Side-chain swaps in a minibinder for a Coprococcus rhodanese-like protein

The target was a rhodanese-like domain-containing protein from Coprococcus, possibly just one domain of it, and the binder was a helical miniprotein of 79 residues.

Target sequence: MAFQLISAREAESLMDHWEYVVIDLRNDRDYRKGHMQGALNLPYEFLDHYIEKLPKSRRYILYCSHGGASMLAGRRMSEQGLDVLSISGGILSYRGRLFV

Starting binder: SEDEEVIEESREALAEAKEVEKKSKPVRTPIRQLARPLELFIALLESGEKNRKFKRHLRKSMRRLIRQLRREIRKAKAQ

Predicted starting complex, target first:
């Protein structure tokens, strides 16, 4: 299973495609202040509760604030057989429109 | 139960989204971007999850997505 880092710009170009699921790993408070369009809020603290339940038929784009948690989550998800991309530099590196 | 109520409301919103997409294909990217995470949340909640804090987060997230999805459906119908 490939685990890859991508830029926020690369993620923006992919996230309209049907097979990608964008996961915001931040807490609810940060998510509600602004998130990438269509991002699903699955906080990192709950990873053990959802990681085995994520469909293997989808591809995942992960982000957190700075990229640290999303790299950790991405490694674990890849070990579970998921196809995972992690946004290098997190949402703080993203200069596009945020949604609330 | 609260789980069943939010799942039912989610399914109603998703059904409305499908009807709008059937009628007007090209303007449905925002609707799809909201529908995809909502479908995943339904699956997570139906999986028999027992953690109350996580289930509360899922229900809260689904309610927000339902509101956003219905807003986009209304925009599409007004065109």
């Amino acid at each position: 299973m490939a685990f890859q880092l991508i830029s926020a710009r690369e993620a923006e170009s992919l996230m309209d495609h049907w097979e990608y699921v964008v996961i915001d790993l931040r807490n609810d408070r940060d998510y509600r202040k602004g998130h990438m369009q269509g991002a699903l809020n699955l906080p990192y603290e709950f990873l053990d509760h959802y990681i085995e339940k994520l469909p293997k038929s989808r591809r995942y784009i992960l982000y957190c604030s700075h990229g640290g948690a999303s790299m950790l989550a991405g490694r674990r998800m890849s070990e579970q057989g998921l196809d995972v991309l992690s946004i290098s530099g997190g949402i703080l590196s993203y200069r596009g429109r945020l949604f609330v | 139960s609260e789980d069943e109520e939010v799942i039912e409301e989610s399914r109603e919103a998703l059904a409305e989204a499908k009807e709008v997409e059937k009628k007007s294909k090209p303007v449905r990217t925002p609707i799809r971007q909201l529908a995809r995470p909502l479908e995943l949340f339904i699956a997570l909640l139906e999986s028999g999850e027992k953690n109350r804090k996580f289930k509360r987060h899922l229900r809260k997230s689904m309610r927000r997505l339902i509101r956003q999805l219905r807003r986009e459906i209304r925009k599409a119908k007004a065109q």

The site centred on target L40, L42, F46, Y50 and L54, with D16, E19, D28, E45, K53 and R58 supplying charges around them. The binder met this surface with its second and third helices and the loop between them. All structures and binding effects here were computed, and would need experiments to confirm them.

The first mutant, Q33N+F41A+E49Y, improved predicted binding. Binder N33 kept the hydrogen bond to target D16 but let go of Q37, while A41 touched target L40 without reaching L42 as the phenylalanine had. In the loop, Y49 gave up the glutamate's salt bridge to target K53 and lay against target H49, Y50 and K53. A broad ring plausibly suited that patch, though the credit could not be divided. All three swaps entered the running best.

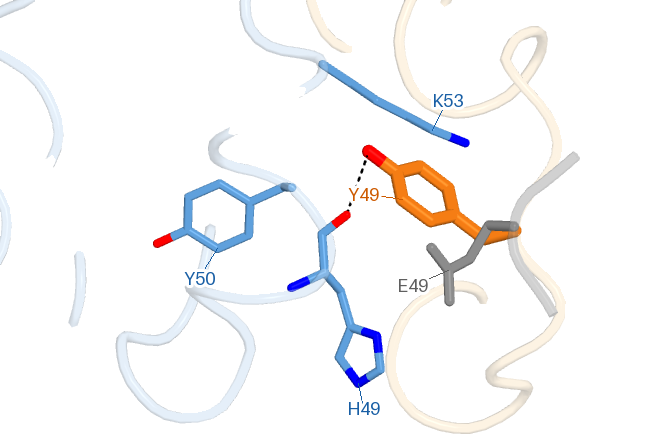
E49Y beside target H49, Y50 and K53, with the old side chain gray, the new one orange and target residues blue. These views use one predicted model apiece and draw its polar contacts as dashes; the text goes by what most predictions agree on, which may be fewer bonds.

R36F+A41R sharply reduced predicted binding, and no reliable complex emerged. Binder R36 had hydrogen-bonded to the backbone of target M15 and Y20 and paired with E19, which phenylalanine cannot do. Arginine at 41 would also have put a long, charged group beside target L40. Either could have been responsible.

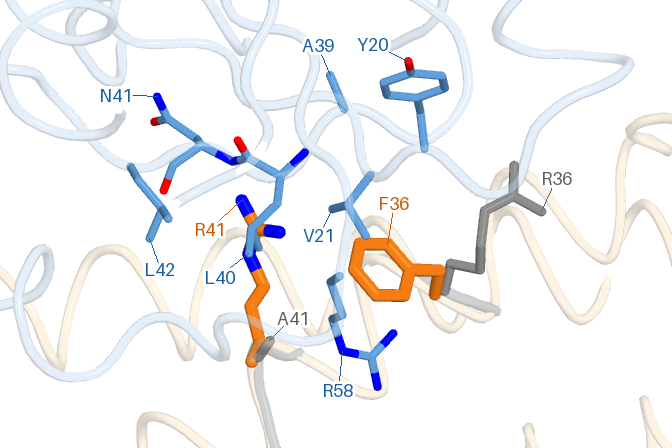
R36F+A41R laid onto the earlier design's pose, near target Y20, V21, L40, L42 and R58.

With R36E+K60R, predicted affinity decreased. Binder R60 preserved the lysine's salt bridge to target D28, so the larger chemical change lay in the second helix. There E36 paired with target R58, but lost the arginine's backbone hydrogen bonds and sat near the like-charged target E19.

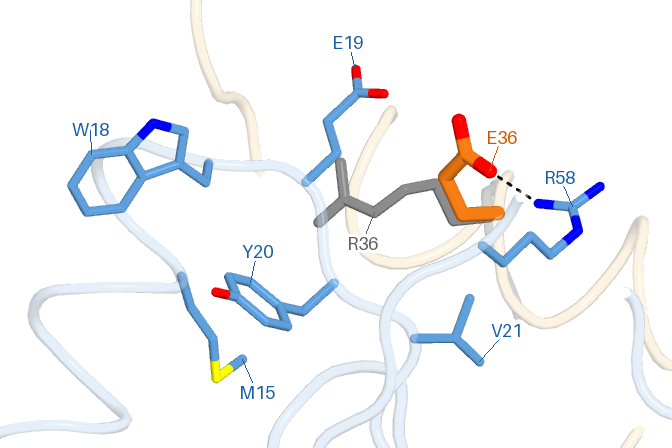
R36E among target M15, E19, Y20 and R58.

R32Q+L44I underperformed badly in silico. Binder Q32 made no lasting contact where arginine had paired with target E19. I44 still met target L42 and L54 but no longer K53, and the backbone hydrogen bond from binder G48 to that lysine disappeared too. Isoleucine branches closer to the backbone than leucine, which may have shortened its reach.

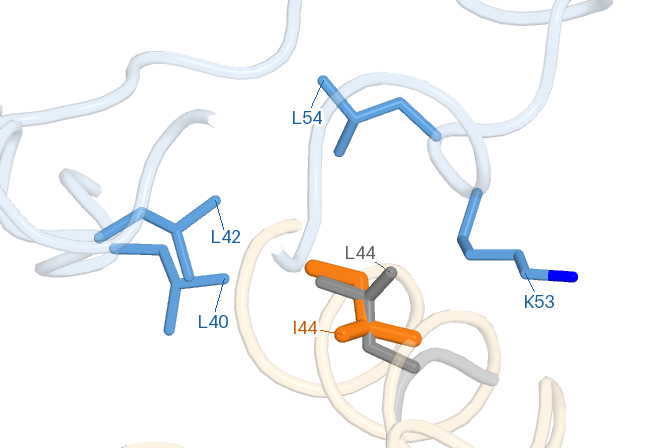
L44I facing target L40, L42, K53 and L54.

T29V+A41F+L58W brought a steep fall in predicted affinity, with no dependable placement of the binder. Binder T29 had rested against target D16 and A41 against target L40, while L58 only grazed target L40 and L42. Adding two large rings over the same leucines may have crowded the interface.

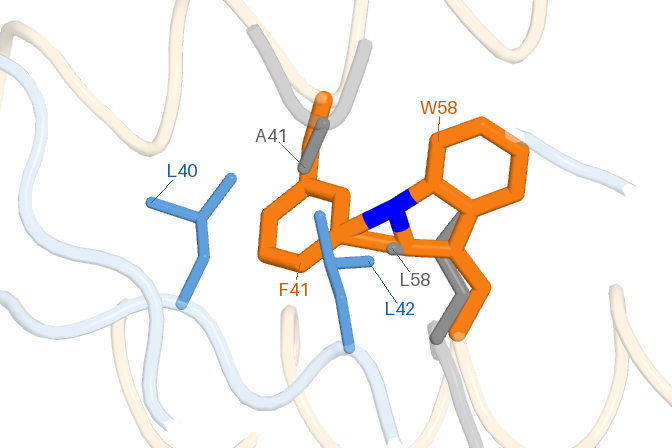
A41F+L58W near target L40 and L42.

T29I+P30L was expected to enhance affinity. Binder I29 leaned on target D16 as threonine had, and L30, like the proline, only brushed target Q37, so the contacts did not explain the gain. Replacing a proline may have steadied this part of the second helix. Both swaps joined the running best.

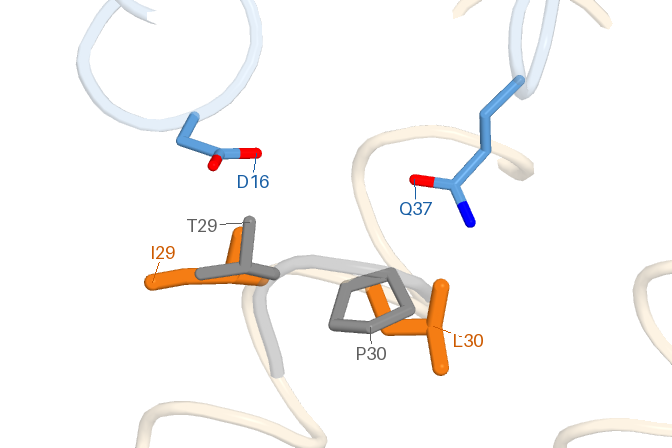
T29I+P30L beside target D16 and Q37.

R32Y+L58I reduced predicted binding. Binder Y32 found no steady partner to replace the salt bridge with target E19. In the third helix, I58 retained a faint touch on target L42 but none on L40, and binder G48 lost its hydrogen bond to target K53. Neither swap offered anything in return.

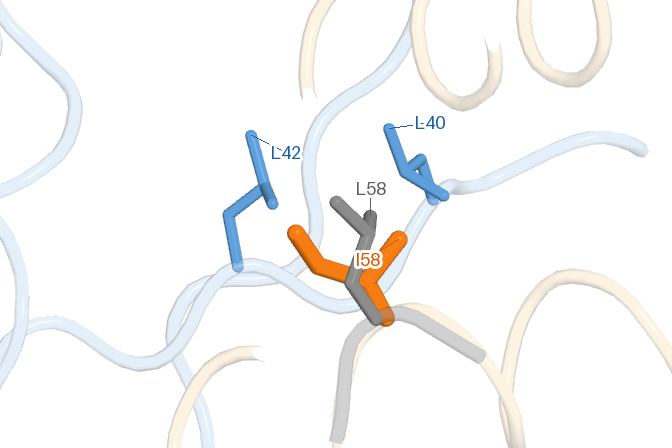
L58I near target L40 and L42.

For N33Q+P37L+L44V, predicted affinity decreased greatly. The longer binder Q33 kept a hydrogen bond to target Q37 but traded D16 for the M15 backbone. L37 added target A39 to the proline's contacts with G38 and L40, whereas V44 only skimmed target Y50, K53 and L54. Binder R32 and R36 both left target E19, suggesting that the second helix had shifted.

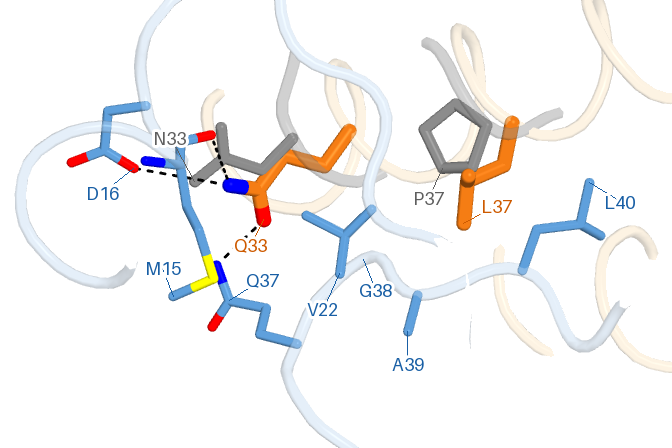
N33Q+P37L among target M15, D16, Q37, G38, A39 and L40.

N33Q+A41F+A76V, which restored two starting residues, was expected to reduce affinity severely. Binder Q33 rested on target Q37 without the asparagine's hydrogen bonds, and position 76 stayed clear of the target. F41 regained target L42, yet the salt bridges from binder R32 to target E19 and from binder E39 to target R58 were lost. The smaller pair at 33 and 41 may have let the helix seat better.

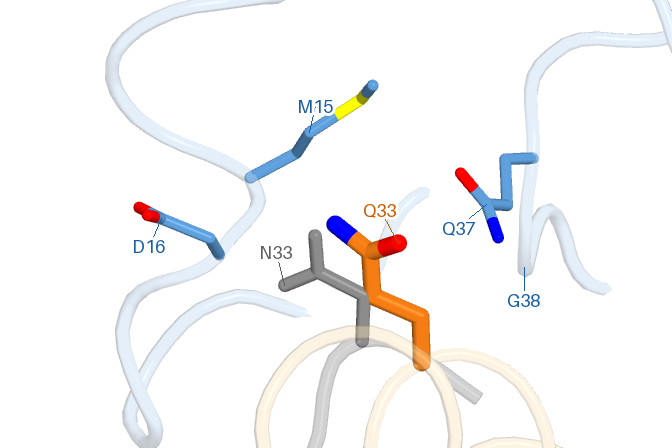
N33Q beside target M15, D16, Q37 and G38.

L44V+F54M left predicted binding essentially unchanged. Binder M54 covered target L42, F46 and Y50 just as phenylalanine had, so a flexible hydrophobic chain could apparently stand in for the ring. V44 lost target L42 and only grazed K53 and L54, and binder S47 and G48 lost their backbone hydrogen bonds to target K53. Valine at 44 was therefore not damaging in every setting.

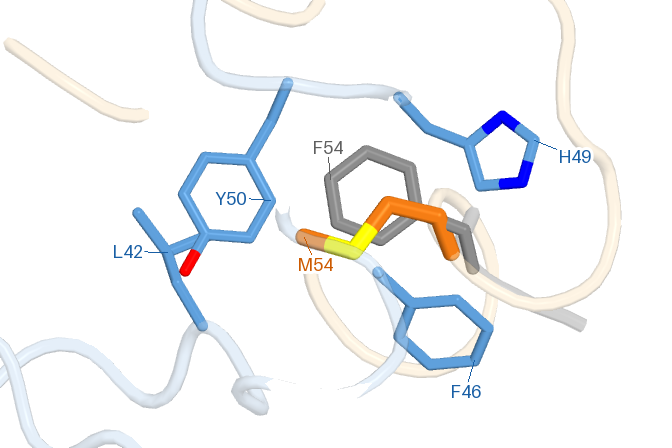
F54M against target L42, F46, H49 and Y50.

E39D+L65Y strongly reduced predicted binding. Binder D39, though shorter, still paired with target R58. Y65 stayed on target L40, left G38 and hydrogen-bonded to target Y31 and the A39 backbone. Meanwhile binder I29 and N33 lost target D16, and binder R32 lost E19. The new hydrogen bonds may have come at the price of moving the binder.

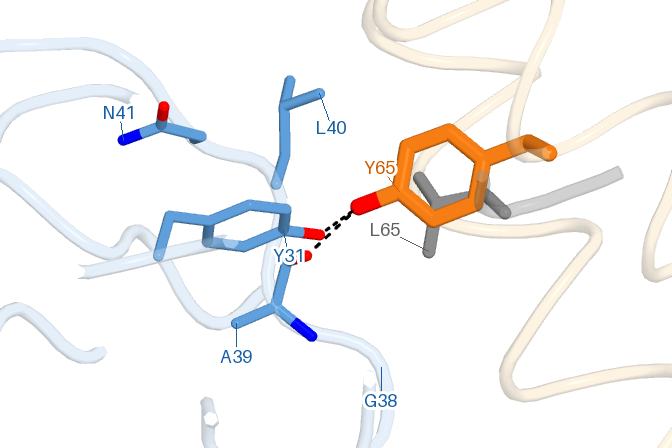
L65Y among target Y31, G38, A39 and L40.

P37F+Y49I+R67I underperformed the running best by a wide margin in silico. Binder F37 reached target V21, V22 and A39 and kept G38 but left L40, while binder N33 lost its hydrogen bonds to target D16 and Q37. I49 held target Y50 and K53 but gave up H49, and I67 lost the arginine's glancing contact with target V100. As with leucine, bulk at 37 accompanied rearranged polar contacts nearby.

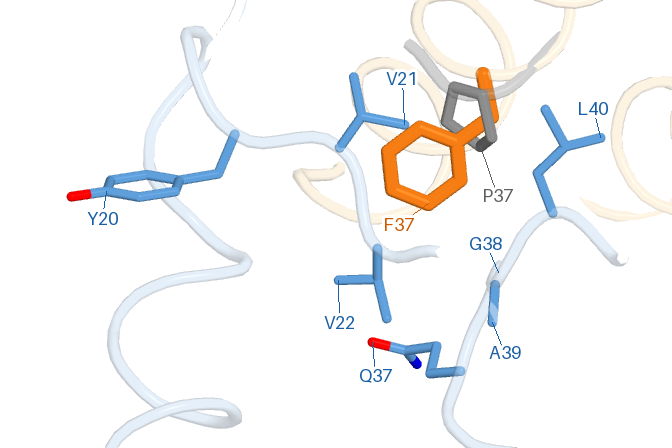
P37F near target V21, V22, G38, A39 and L40.

Predicted affinity decreased with I29M+K53H+S61D. Binder M29 touched target H17 as well as D16. Binder H53 stayed against target F46 but lacked the lysine's salt bridge to E45. D61 kept the serine's hydrogen bond to the target N41 backbone and added one to Y31, while binder L65 came away from target G38 and L40. Burying a carboxylate there may have cost more than it returned.

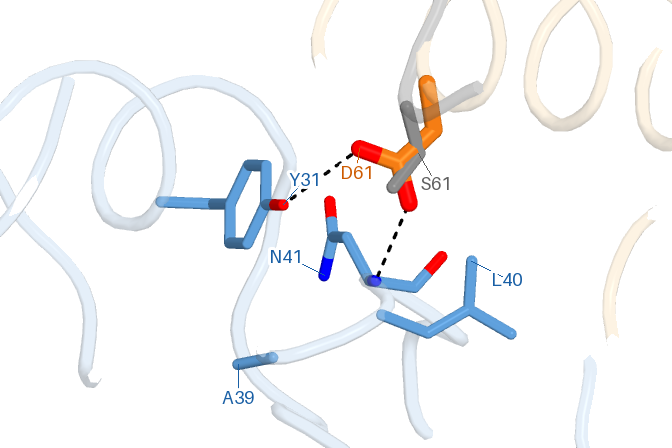
S61D beside target Y31, A39, L40 and N41.

S1D+R36D+K53E made no appreciable difference to predicted binding. Position 1 remained away from the target. Binder D36 exchanged the arginine's backbone hydrogen bonds for a salt bridge to target R58, and binder E53 stayed on target F46 but now faced the like-charged E45. A new pairing of binder R28 with target E19 may have compensated. Evidently neither original positive charge was indispensable.

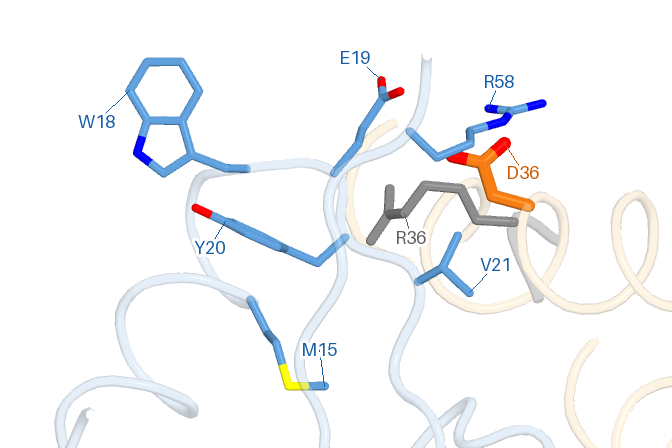
R36D among target M15, E19, Y20 and R58.

L40A+L44K+H57S cut predicted affinity drastically and yielded no trustworthy binding mode. Binder L40 had nestled among target V21, L40, L54 and P55, L44 against target L42, K53 and L54, and H57 against target D28 and F46. Shrinking two of these and charging the third probably dismantled the hydrophobic centre.

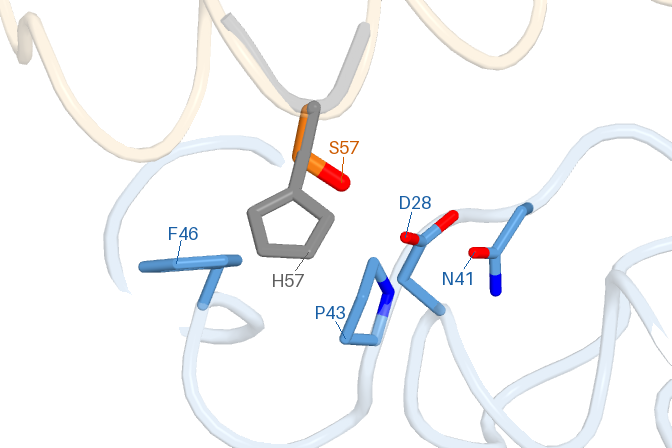
H57S near target D28, N41, P43 and F46.

With L44M+R71N, predicted binding was about the same. Binder M44 kept target L42 and L54 and touched Y50 in place of K53, consistent with methionine being a reasonable substitute for leucine. Position 71 had no steady target contact before or after. Binder R32 and R36 left target E19, with R36 settling by target H17 and W18.

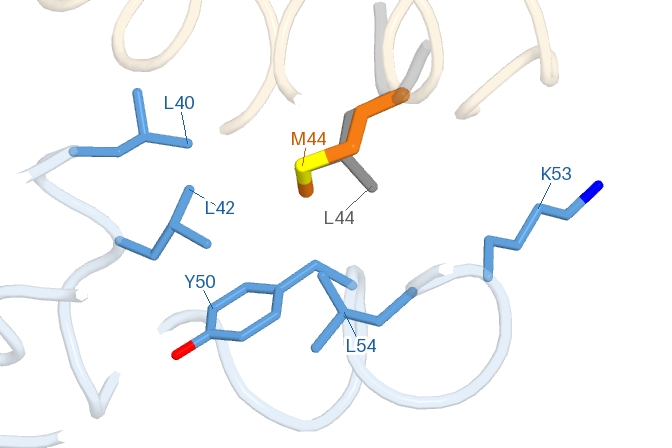
L44M against target L42, Y50, K53 and L54.

R32L+L40F performed on a par with the running best in silico. Binder F40 retained the leucine's partners, target V21, L40, L54 and P55, and extended to R58 and Y60, so there was room for a ring. L32 lost the salt bridge to target E19, and binder E39 lost its pairing with target R58. Gains and losses may have cancelled.

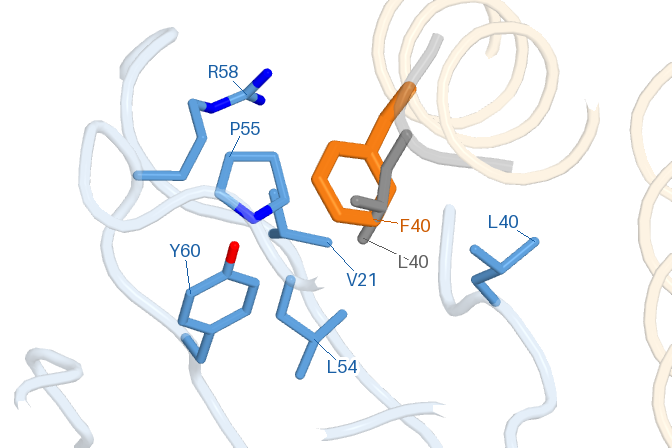
L40F among target V21, L40, L54, P55, R58 and Y60.

Predicted affinity held level for R32N+S47M+Q68E. Binder N32 did not engage the target, again showing that the bridge to E19 could be spared. M47 lay against target K53 without the earlier backbone hydrogen bond. E68 kept the hydrogen bond to target H35 but dropped the one to the V100 backbone.

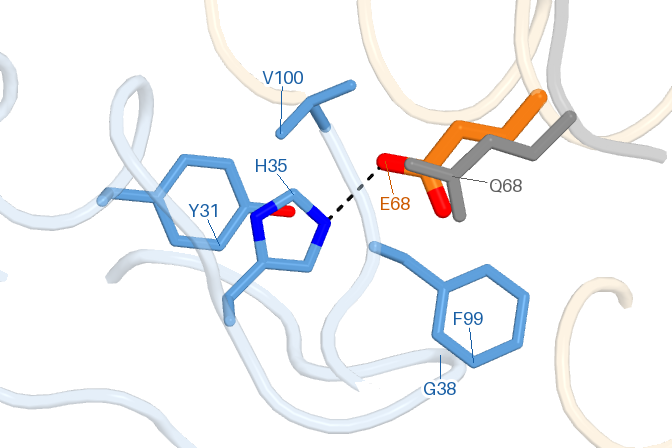
Q68E near target Y31, H35, F99 and V100.

L30P+L34F left predicted binding effectively unchanged. Binder P30 skimmed target Q37 as leucine had, and F34 exchanged a faint contact with target G38 for one with Q37. The harmless return of proline weakened the helix-steadying idea and hinted that I29 mattered more in the earlier gain, although L34F clouded the comparison.

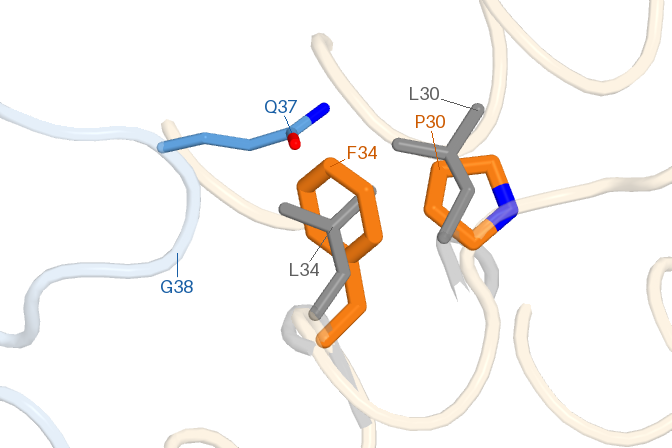
L30P+L34F beside target Q37 and G38.

The overall best design carried T29I+P30L+Q33N+F41A+E49Y. It far outperformed the starting binder in silico, and its interface was predicted with confidence.

Final binder: SEDEEVIEESREALAEAKEVEKKSKPVRILIRNLARPLELAIALLESGYKNRKFKRHLRKSMRRLIRQLRREIRKAKAQ

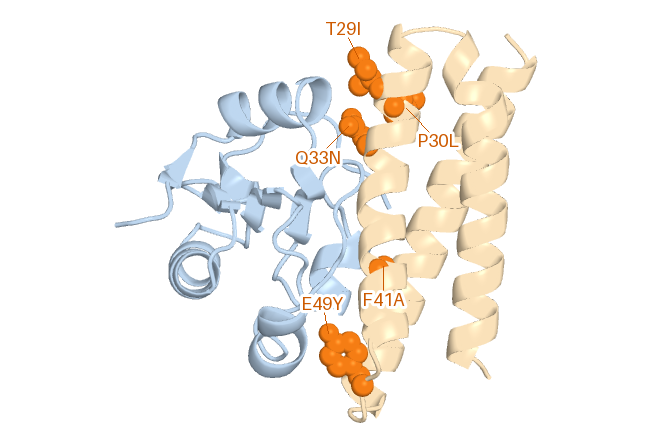
The whole final complex, with the target pale blue, the binder pale orange and side chains that differ from the start as orange spheres.

Since the swaps always came in groups, the lessons for single positions remain inferences. The predictions favored a hydrophobic centre, with leucine or phenylalanine at binder 40 against target V21, L40, L54 and P55, leucine or methionine at 44 over target L42 and L54, and phenylalanine or methionine at 54 against target L42, F46 and Y50. Binder H57 and L65 flanked this centre, and Y49 covered target H49, Y50 and K53. Along the second helix, the favored set was isoleucine at 29 and asparagine at 33, both by target D16, with compact proline at 37 and alanine at 41.

The charges around the rim were more negotiable. Binder R32, E39 and K53 paired with target E19, R58 and E45, and binder R36 held the target backbone, but each contact could be lost in some mutant without a net predicted cost. The predictions argued against bulk at binder 37 and 41, glutamine at 33, tyrosine at 65, and stripping or charging the hydrophobic centre. Extra local contacts were no advantage in the models when the rest of the interface had to rearrange around them.